Side-chain swaps in a minibinder against a helix-turn-helix type 11 domain-containing protein

The starting design was a 68-residue minibinder with two strands and three helices. It sat with its second strand paired to a strand of its target, a helix-turn-helix type 11 domain-containing protein from Pseudomonadota, while its first strand and helices gathered around a target helix. All structures and binding effects described here were computed, not measured.

Target sequence: MSKNILHIEIQPVRAALDRFGHALQNLEEGKTIEPYYGIGFETPPQFARVFTEKRWELIAALKDAGPLTIYALAKQLHRHYRNVYKDIQALMEWSVVEKDGDGHVSIPWDAIDVRLPLKRALPGMVHPPSGEGTAAYGGMAE

Starting binder sequence: YLLIPEMSGKDGGFKLISVPEEEIDKKLEEMVESFKKYGSKEDLEALIEFSKENENRKYIKKILKLLN

Predicted starting complex, target first:
Amino acid sequence: MSKNILHIEIQPVRAALDRFGHALQNLEEGKTIEPYYGIGFETPPQFARVFTEKRWELIAALKDAGPLTIYALAKQLHRHYRNVYKDIQALMEWSVVEKDGDGHVSIPWDAIDVRLPLKRALPGMVHPPSGEGTAAYGGMAE
Amino acid sequence: YLLIPEMSGKDGGFKLISVPEEEIDKKLEEMVESFKKYGSKEDLEALIEFSKENENRKYIKKILKLLN
């Protein structure tokens, strides 16, 4: 069966540029590559502002019961329509949720893969840091 | 297909989307504009450094011109 996976990567933009560079090499070499669809955030707090506890609950409910109108989803969740609408709009902007031609929303993904590398270069160091002192200082700087 | 990053205007996010070959030139213009509009100084510096490291490639020469 084909798998539709949304990839979420929590990593510096430079890592995304390196992936772009590898993709260029593959294209120039004539390699067949499968399409990739992902979103990313540079820090865990940025990710958490988008993927809140209530939004994860919404995603699970919508995948199980959808497609639904936003009104029907709000009733199922026992939440106020306005709040569910805001969550749906945010999740649509990040491609987590789709809306069809009849105005029903659904989750097109079979899985959401979230990757947060823990032993990479420190964001708080100058580009490209040597990694000195990472474990000692607990690390994820601004 | 070519995987192209694009800065988002929200929450420090970006997209990583494979784009068919016929759309690559337009999407690279959009990528550079997204870094200028939404990227931090560090993000834009990363794009510049990446582009200089890869300056010998056709698509990268276009990126360098757009950054100027």

Binder Phe14, Leu16 and Ser18 made backbone hydrogen bonds with target Gly40, Gly38 and Tyr36, respectively. Binder Leu2, Pro5, Leu28, Phe35, Leu47, Phe50 and Ile60 helped cover a hydrophobic stripe formed by target Val13, Leu17, Phe20 and Leu24. Salt bridges joined binder Lys10, Glu53 and Arg57 to target Glu93, Arg14 and Glu28, respectively. Each trial altered the running best, initially this design, and was compared with it.

Trial 1. Tyrosine in place of Leu16 left predicted affinity about the same. On the second strand, leucine had rested against target Tyr36. Tyrosine kept that contact and the backbone pairing, reached target Ala16, Arg19 and Ile39, and hydrogen-bonded to target Glu9. The wider footprint brought no evident benefit, and the swap was not kept.

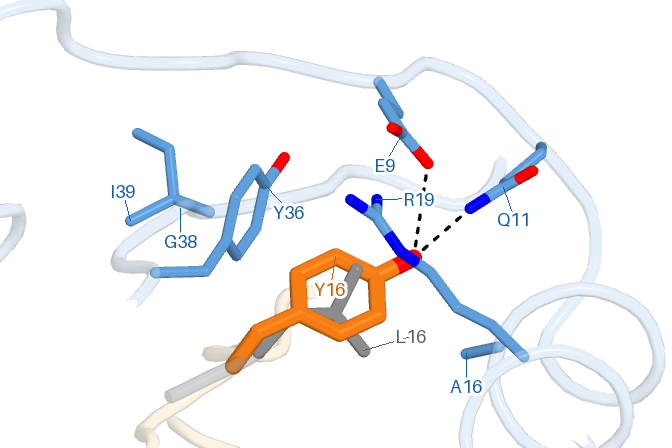
Tyrosine (new, orange) in place of Leu16 (old, gray), with target residues in blue, including Glu9, Arg19 and Tyr36. Throughout, dashed lines are the polar contacts of just the one model drawn; the text follows the consensus of the predictions, so the two can differ.

Trial 2. With glutamine in place of Phe14, threonine in place of Leu16, tyrosine in place of Met31 and serine in place of Glu53, predicted affinity fell sharply. The strands stayed paired, but Gln14 lacked the ring's contacts with target Val13, Ala16, Phe41 and Glu42, and Ser53 gave up the salt bridge to target Arg14. Tyr31 gained contact with target Phe20. Lost aromatic packing was a plausible cause, although no swap was isolated.

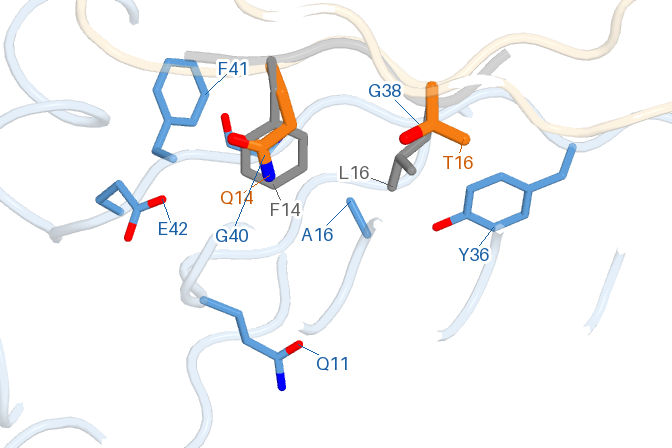
Glutamine in place of Phe14 and threonine in place of Leu16, with target Ala16, Tyr36, Gly40 and Phe41.

Trial 3. Serine in place of Glu45 was expected neither to help nor to hurt. Neither side chain at this second-helix position made steady contact with the target, and the starting design remained the running best.

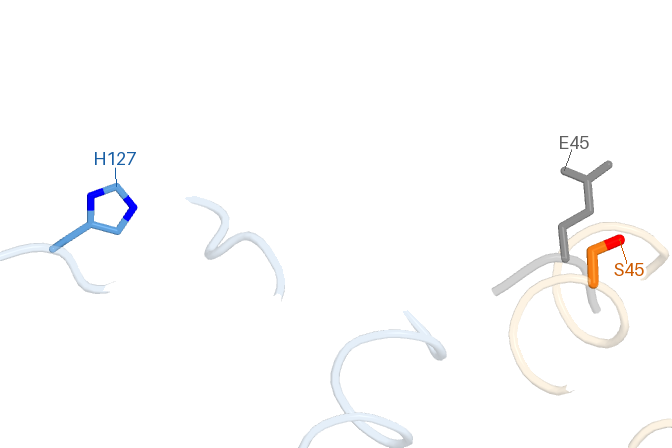
Serine in place of Glu45, with target His127.

Trial 4. Tyrosine in place of Phe14 strengthened the modelled interaction. The ring still lay against target Val13, Ala16 and Gly40, though no longer Phe41, and the residue now hydrogen-bonded to target Glu9 and the backbone of target Gln11. The added hydroxyl probably satisfied polar groups at the edge of this hydrophobic site. Tyr14 was carried forward.

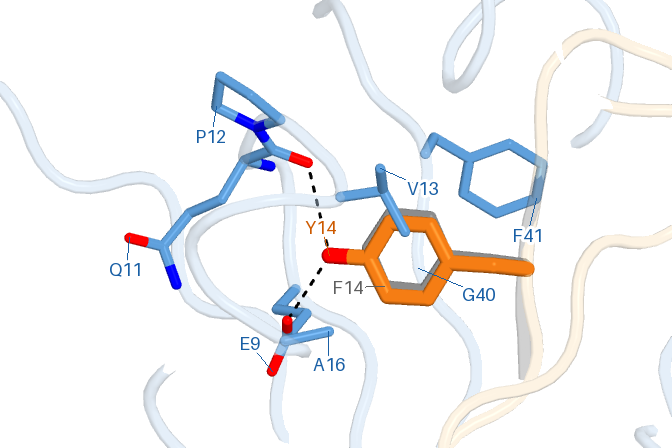
Tyrosine in place of Phe14, among target Glu9, Gln11, Val13, Ala16 and Gly40.

Trial 5. Leucine in place of Gly12, arginine in place of Tyr14, aspartate in place of Glu21 and leucine in place of Tyr59 were together expected to reduce affinity greatly. Arg14 hydrogen-bonded to the target backbone at Gln11 and Pro12 but lost target Glu9 and Ala16. In the adjoining loop, Leu12 lacked glycine's backbone bond to target Glu42. Losing either the ring or the flexible glycine may have contributed.

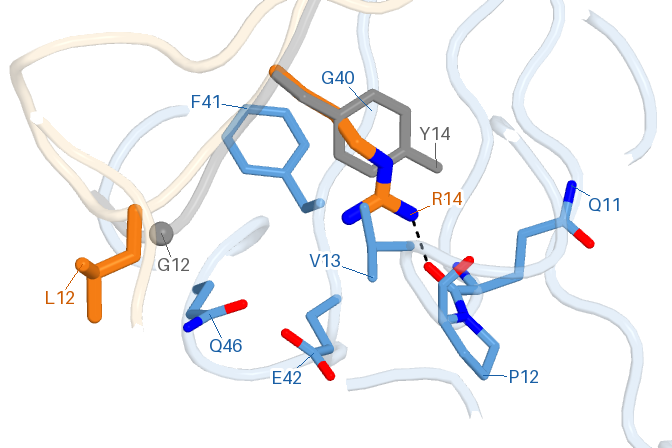
Arginine in place of Tyr14 and leucine in place of Gly12, with target Gln11, Pro12, Glu42 and Gln46.

Trial 6. Arginine in place of Leu2, asparagine in place of Asp11, aspartate in place of Ser18 and lysine in place of Phe35 made the modelled interaction much weaker. The binder could not be placed reliably, so its new contacts were unknown. Leu2 had covered target Phe20, Ala23 and Leu24, and Phe35 had met target Val13 and Leu17. Charged side chains would probably be costly to bury against either patch.

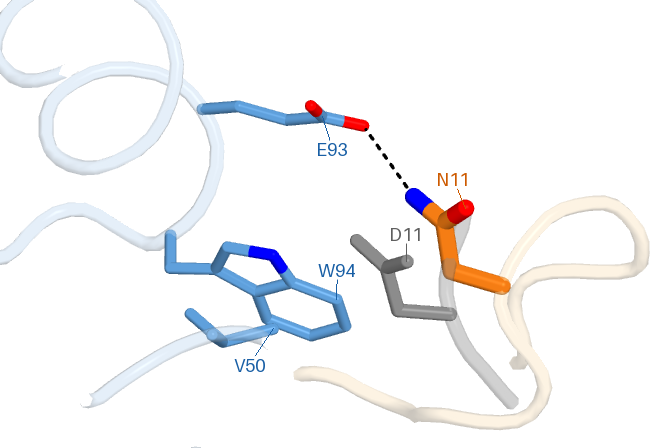
Asparagine in place of Asp11, with target Val50, Glu93 and Trp94.

Trial 7. Methionine in place of Leu3, aspartate in place of Gly12, valine in place of Phe35 and leucine in place of Lys58 brought a large fall in predicted affinity. Met3 lost target Arg19, and Asp12 traded the backbone bond with target Glu42 for a hydrogen bond to target Gln46. The shorter Val35, on the first helix, no longer reached target Val13 or Leu17. Any gain from Leu58 resting against target Glu28 was apparently outweighed.

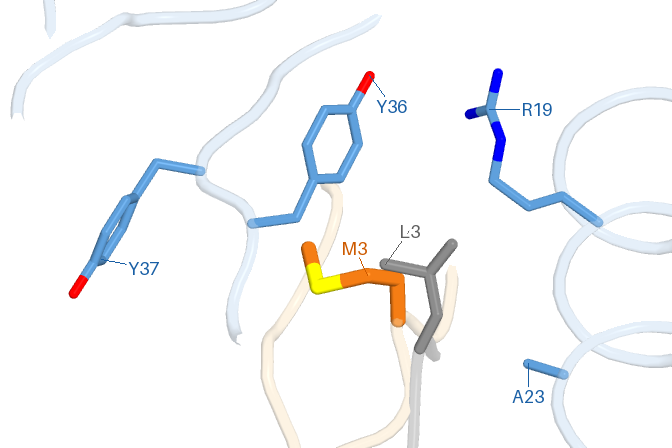
Methionine in place of Leu3, with target Arg19, Ala23 and Tyr36.

Trial 8. Phenylalanine in place of Leu3, lysine in place of Ile4, leucine in place of Pro5 and valine in place of Met31 were expected to hurt considerably. Phe3 gained target Phe20 and Ala23, while Leu5 and Val31 both lost target Phe20. The hydrogen bonds from binder Tyr14 to target Glu9 and from binder Gly12 to target Glu42 also disappeared, suggesting that rebuilding the first strand had disturbed its neighbors.

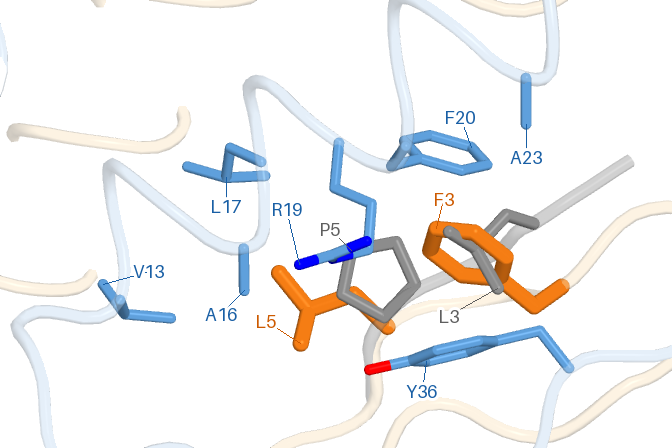
Phenylalanine in place of Leu3 and leucine in place of Pro5, with target Leu17, Phe20, Ala23 and Tyr36.

Trial 9. With alanine in place of Met31, asparagine in place of Asp43, histidine in place of Leu47 and tyrosine in place of Ile60, the modelled interaction got weaker. Asn43 and His47 made hydrogen bonds to target Arg14 and the backbone of target Leu17, respectively, and Tyr60 reached target Phe20. However, Ala31 lost that phenylalanine, and histidine brought a polar ring to the hydrophobic stripe. Poorer nonpolar packing may have outweighed the new bonds.

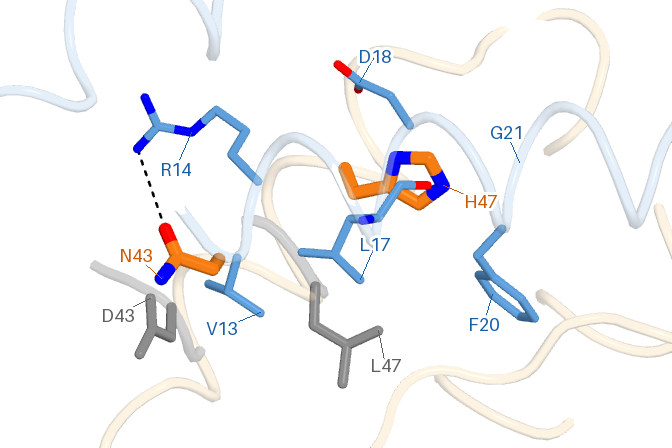
Histidine in place of Leu47 and asparagine in place of Asp43, with target Arg14 and Leu17 and the old binder overlaid on the new pose.

Trial 10. Asparagine in place of Asp43, on its own, left predicted affinity essentially unchanged. This second-helix residue still touched target Val13, and a hydrogen bond to target Glu42 replaced a close approach of like charges. Water may already have screened that repulsion. The swap was not kept.

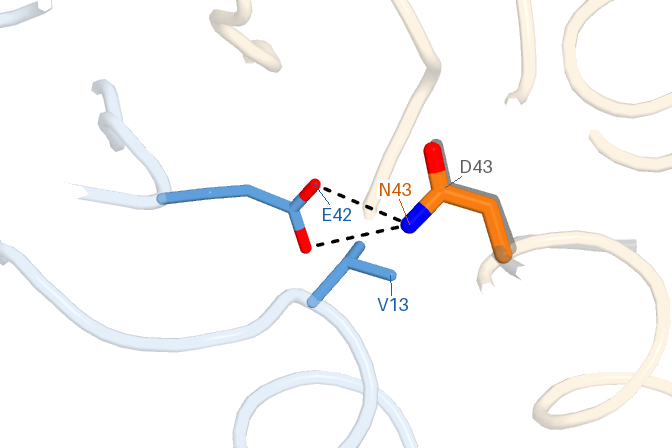
Asparagine in place of Asp43, beside target Val13 and Glu42.

Trial 11. Glutamate in place of Asp43 had no appreciable effect on the modelled interaction. The longer acid stayed against target Val13 and near the negative charge of target Glu42. Charge at this position thus seemed to matter little, and aspartate stayed.

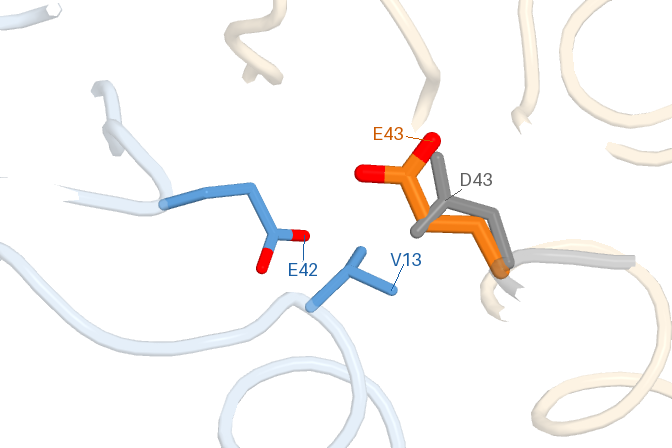
Glutamate in place of Asp43, beside target Val13 and Glu42.

Trial 12. With alanine in place of Leu3, predicted affinity held roughly steady. The small side chain kept target Tyr36 but lost target Arg19, while nearby first-strand contacts shifted. Leucine's reach appeared dispensable, but the swap offered no advantage and was set aside.

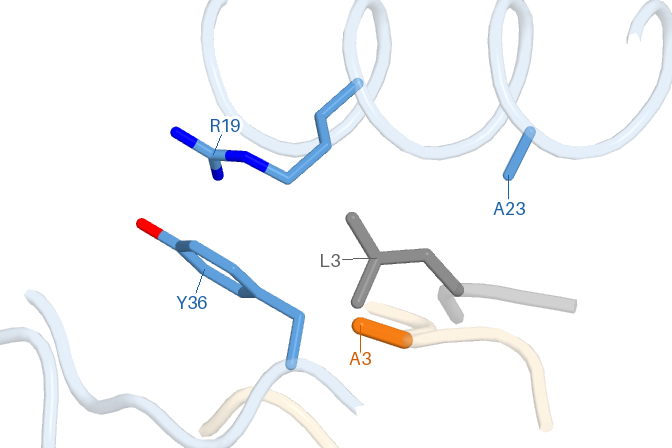
Alanine in place of Leu3, with target Arg19, Ala23 and Tyr36.

Trial 13. Tryptophan in place of Ser8 was expected to make little difference. This loop residue kept its contact with target Trp94, and now lay against target Glu93 and hydrogen-bonded to its backbone. Binder Lys10 lost its salt bridge to that glutamate and binder Asp11 left target Val50, possibly cancelling the gain. Serine was retained.

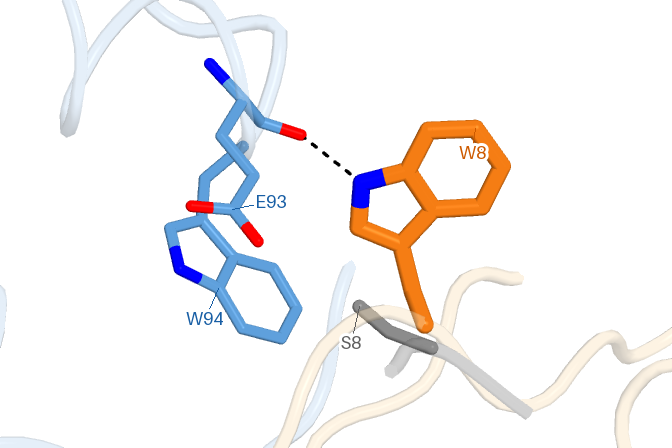
Tryptophan in place of Ser8, with target Glu93 and Trp94.

Trial 14. Phenylalanine in place of Ile17, threonine in place of Ala46, lysine in place of Glu49 and isoleucine in place of Glu53 left the modelled interaction about as strong as before. Phe17 extended beyond target Tyr37 to target Leu6, Gly38, Ser95 and Trp109. The glutamates' salt bridges to target Arg14 vanished, although Thr46 hydrogen-bonded to it. Gains and losses may have balanced, and the running best was unchanged.

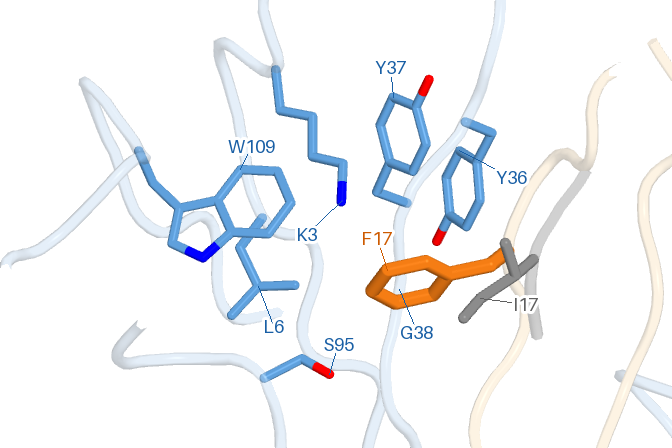
Phenylalanine in place of Ile17, among target Leu6, Tyr37, Ser95 and Trp109.

Trial 15. Proline in place of Leu47 was expected to reduce affinity. Proline kept target Leu17 and added target Phe20, but binder Asp43 left target Val13 and other contacts shifted. Because proline lacks the backbone hydrogen that a helix uses for its own bonding, it probably distorted the second helix.

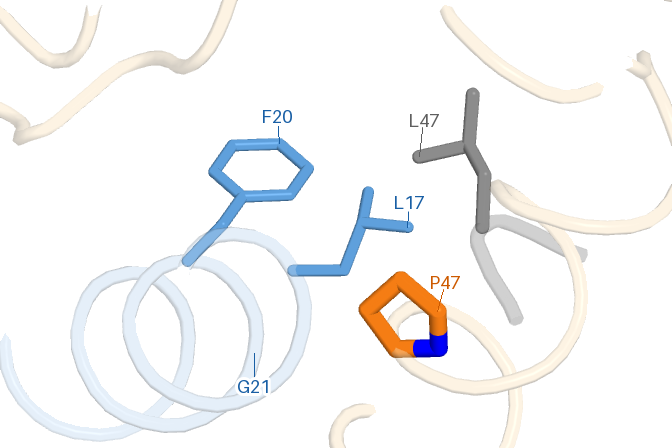
Proline in place of Leu47, with target Leu17, Phe20 and Gly21 and the old binder overlaid on the new pose.

Trial 16. With glutamine in place of Tyr1, isoleucine in place of Pro5, methionine in place of Leu16 and asparagine in place of Asp43, predicted affinity rose. Gln1 still met target Pro35, and Ile5 exchanged target Phe20 for target Leu17. Met16 preserved the strand pairing and added packing against target Glu9, Gly38 and Ile39, while Asn43 hydrogen-bonded to target Glu42. Isoleucine's preference for strands and methionine's flexible reach may have helped, but neither was isolated, and Asn43 alone had been neutral. All four swaps were carried forward.

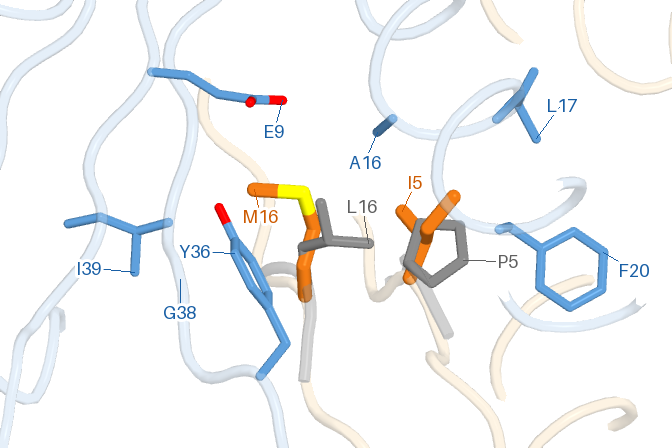
Methionine in place of Leu16 and isoleucine in place of Pro5, with target Glu9, Ala16, Leu17, Tyr36 and Ile39.

Trial 17. Isoleucine in place of Leu2, arginine in place of Lys15, tyrosine in place of Leu28 and arginine in place of Glu53 weakened the modelled interaction. Ile2 gained target Leu27 but lost target Phe20 and Ala23, while Tyr28 stayed on that phenylalanine. Arg15 exchanged contact with target Trp94 for hydrogen bonds to target Tyr37 and Ser95, and Arg53 paired with target Asp18 instead of Arg14. The new polar contacts may not have repaid the lost packing.

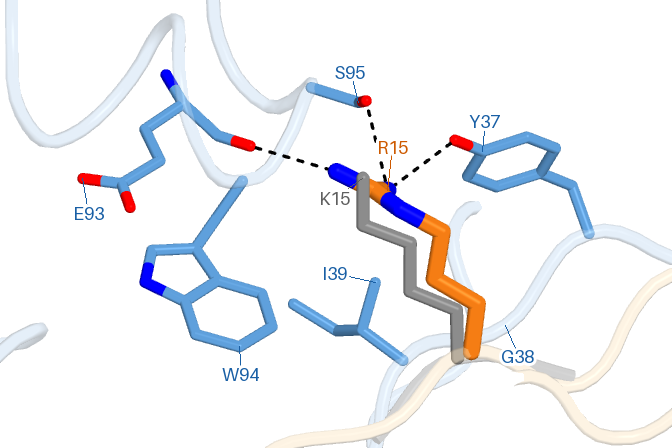
Arginine in place of Lys15, with target Tyr37, Glu93, Trp94 and Ser95.

Trial 18. Phenylalanine in place of Tyr14 lowered predicted affinity. The ring still sat on target Val13, Ala16 and Gly40, but the hydrogen bonds to target Glu9 and the backbone of target Gln11 were gone. This reversal of trial 4 supported a role for the hydroxyl in a second sequence background, and tyrosine was retained.

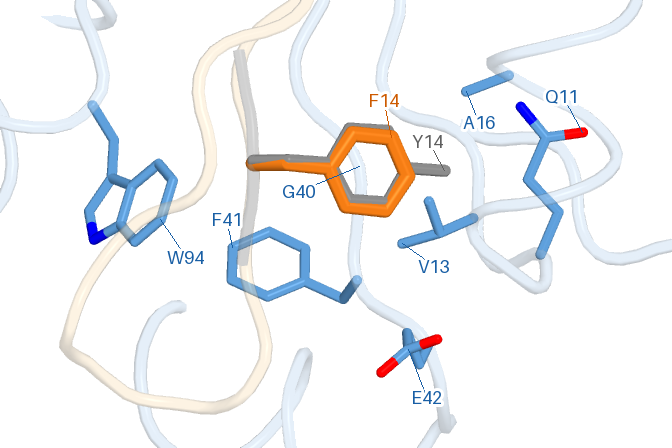
Phenylalanine in place of Tyr14, with target Gln11, Val13, Ala16, Gly40 and Phe41.

The best design overall came from trial 16 and differed from the start by Gln1, Ile5, Tyr14, Met16 and Asn43. Its interface was modelled with confidence, and its predicted affinity was far higher than that of the starting design.

Final binder sequence: QLLIIEMSGKDGGYKMISVPEEEIDKKLEEMVESFKKYGSKENLEALIEFSKENENRKYIKKILKLLN

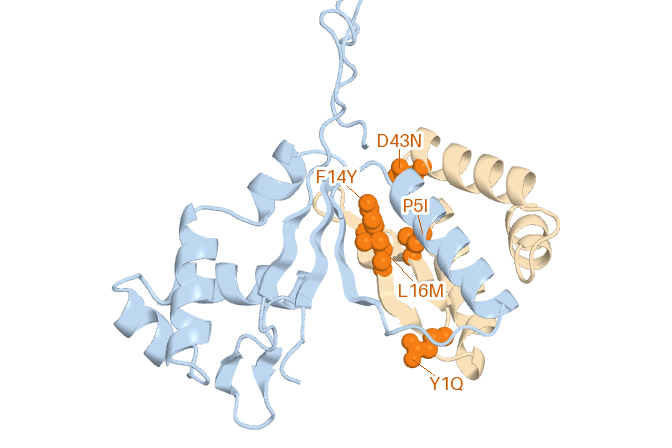
The final complex, with the target pale blue, the binder pale orange and the side chains that differ from the start as orange spheres.

The predictions favored a binder that paired its backbone at positions 14, 16 and 18 with the target strand and covered target Val13, Leu17, Phe20 and Leu24 with nonpolar side chains. The clearest preference was for tyrosine at binder position 14, combining a ring for packing with a hydroxyl for target Glu9 and Gln11. Hydrophobic Ile5 and Met16 were favored as part of a group, and binder Leu2, Leu28, Met31, Phe35, Phe50, Ile60 and Ile63 supplied much of the remaining cover. Binder positions 3, 8, 43 and 45 tolerated the single swaps tried, and extra contacts alone did not ensure a predicted gain. The predictions argued against removing the Tyr14 hydroxyl or putting proline at helical position 47. Less directly, since the evidence came from combined swaps, they disfavored losing the ring at 14, replacing Gly12, shrinking Met31 or Phe35, and placing a charge at 2 or 35.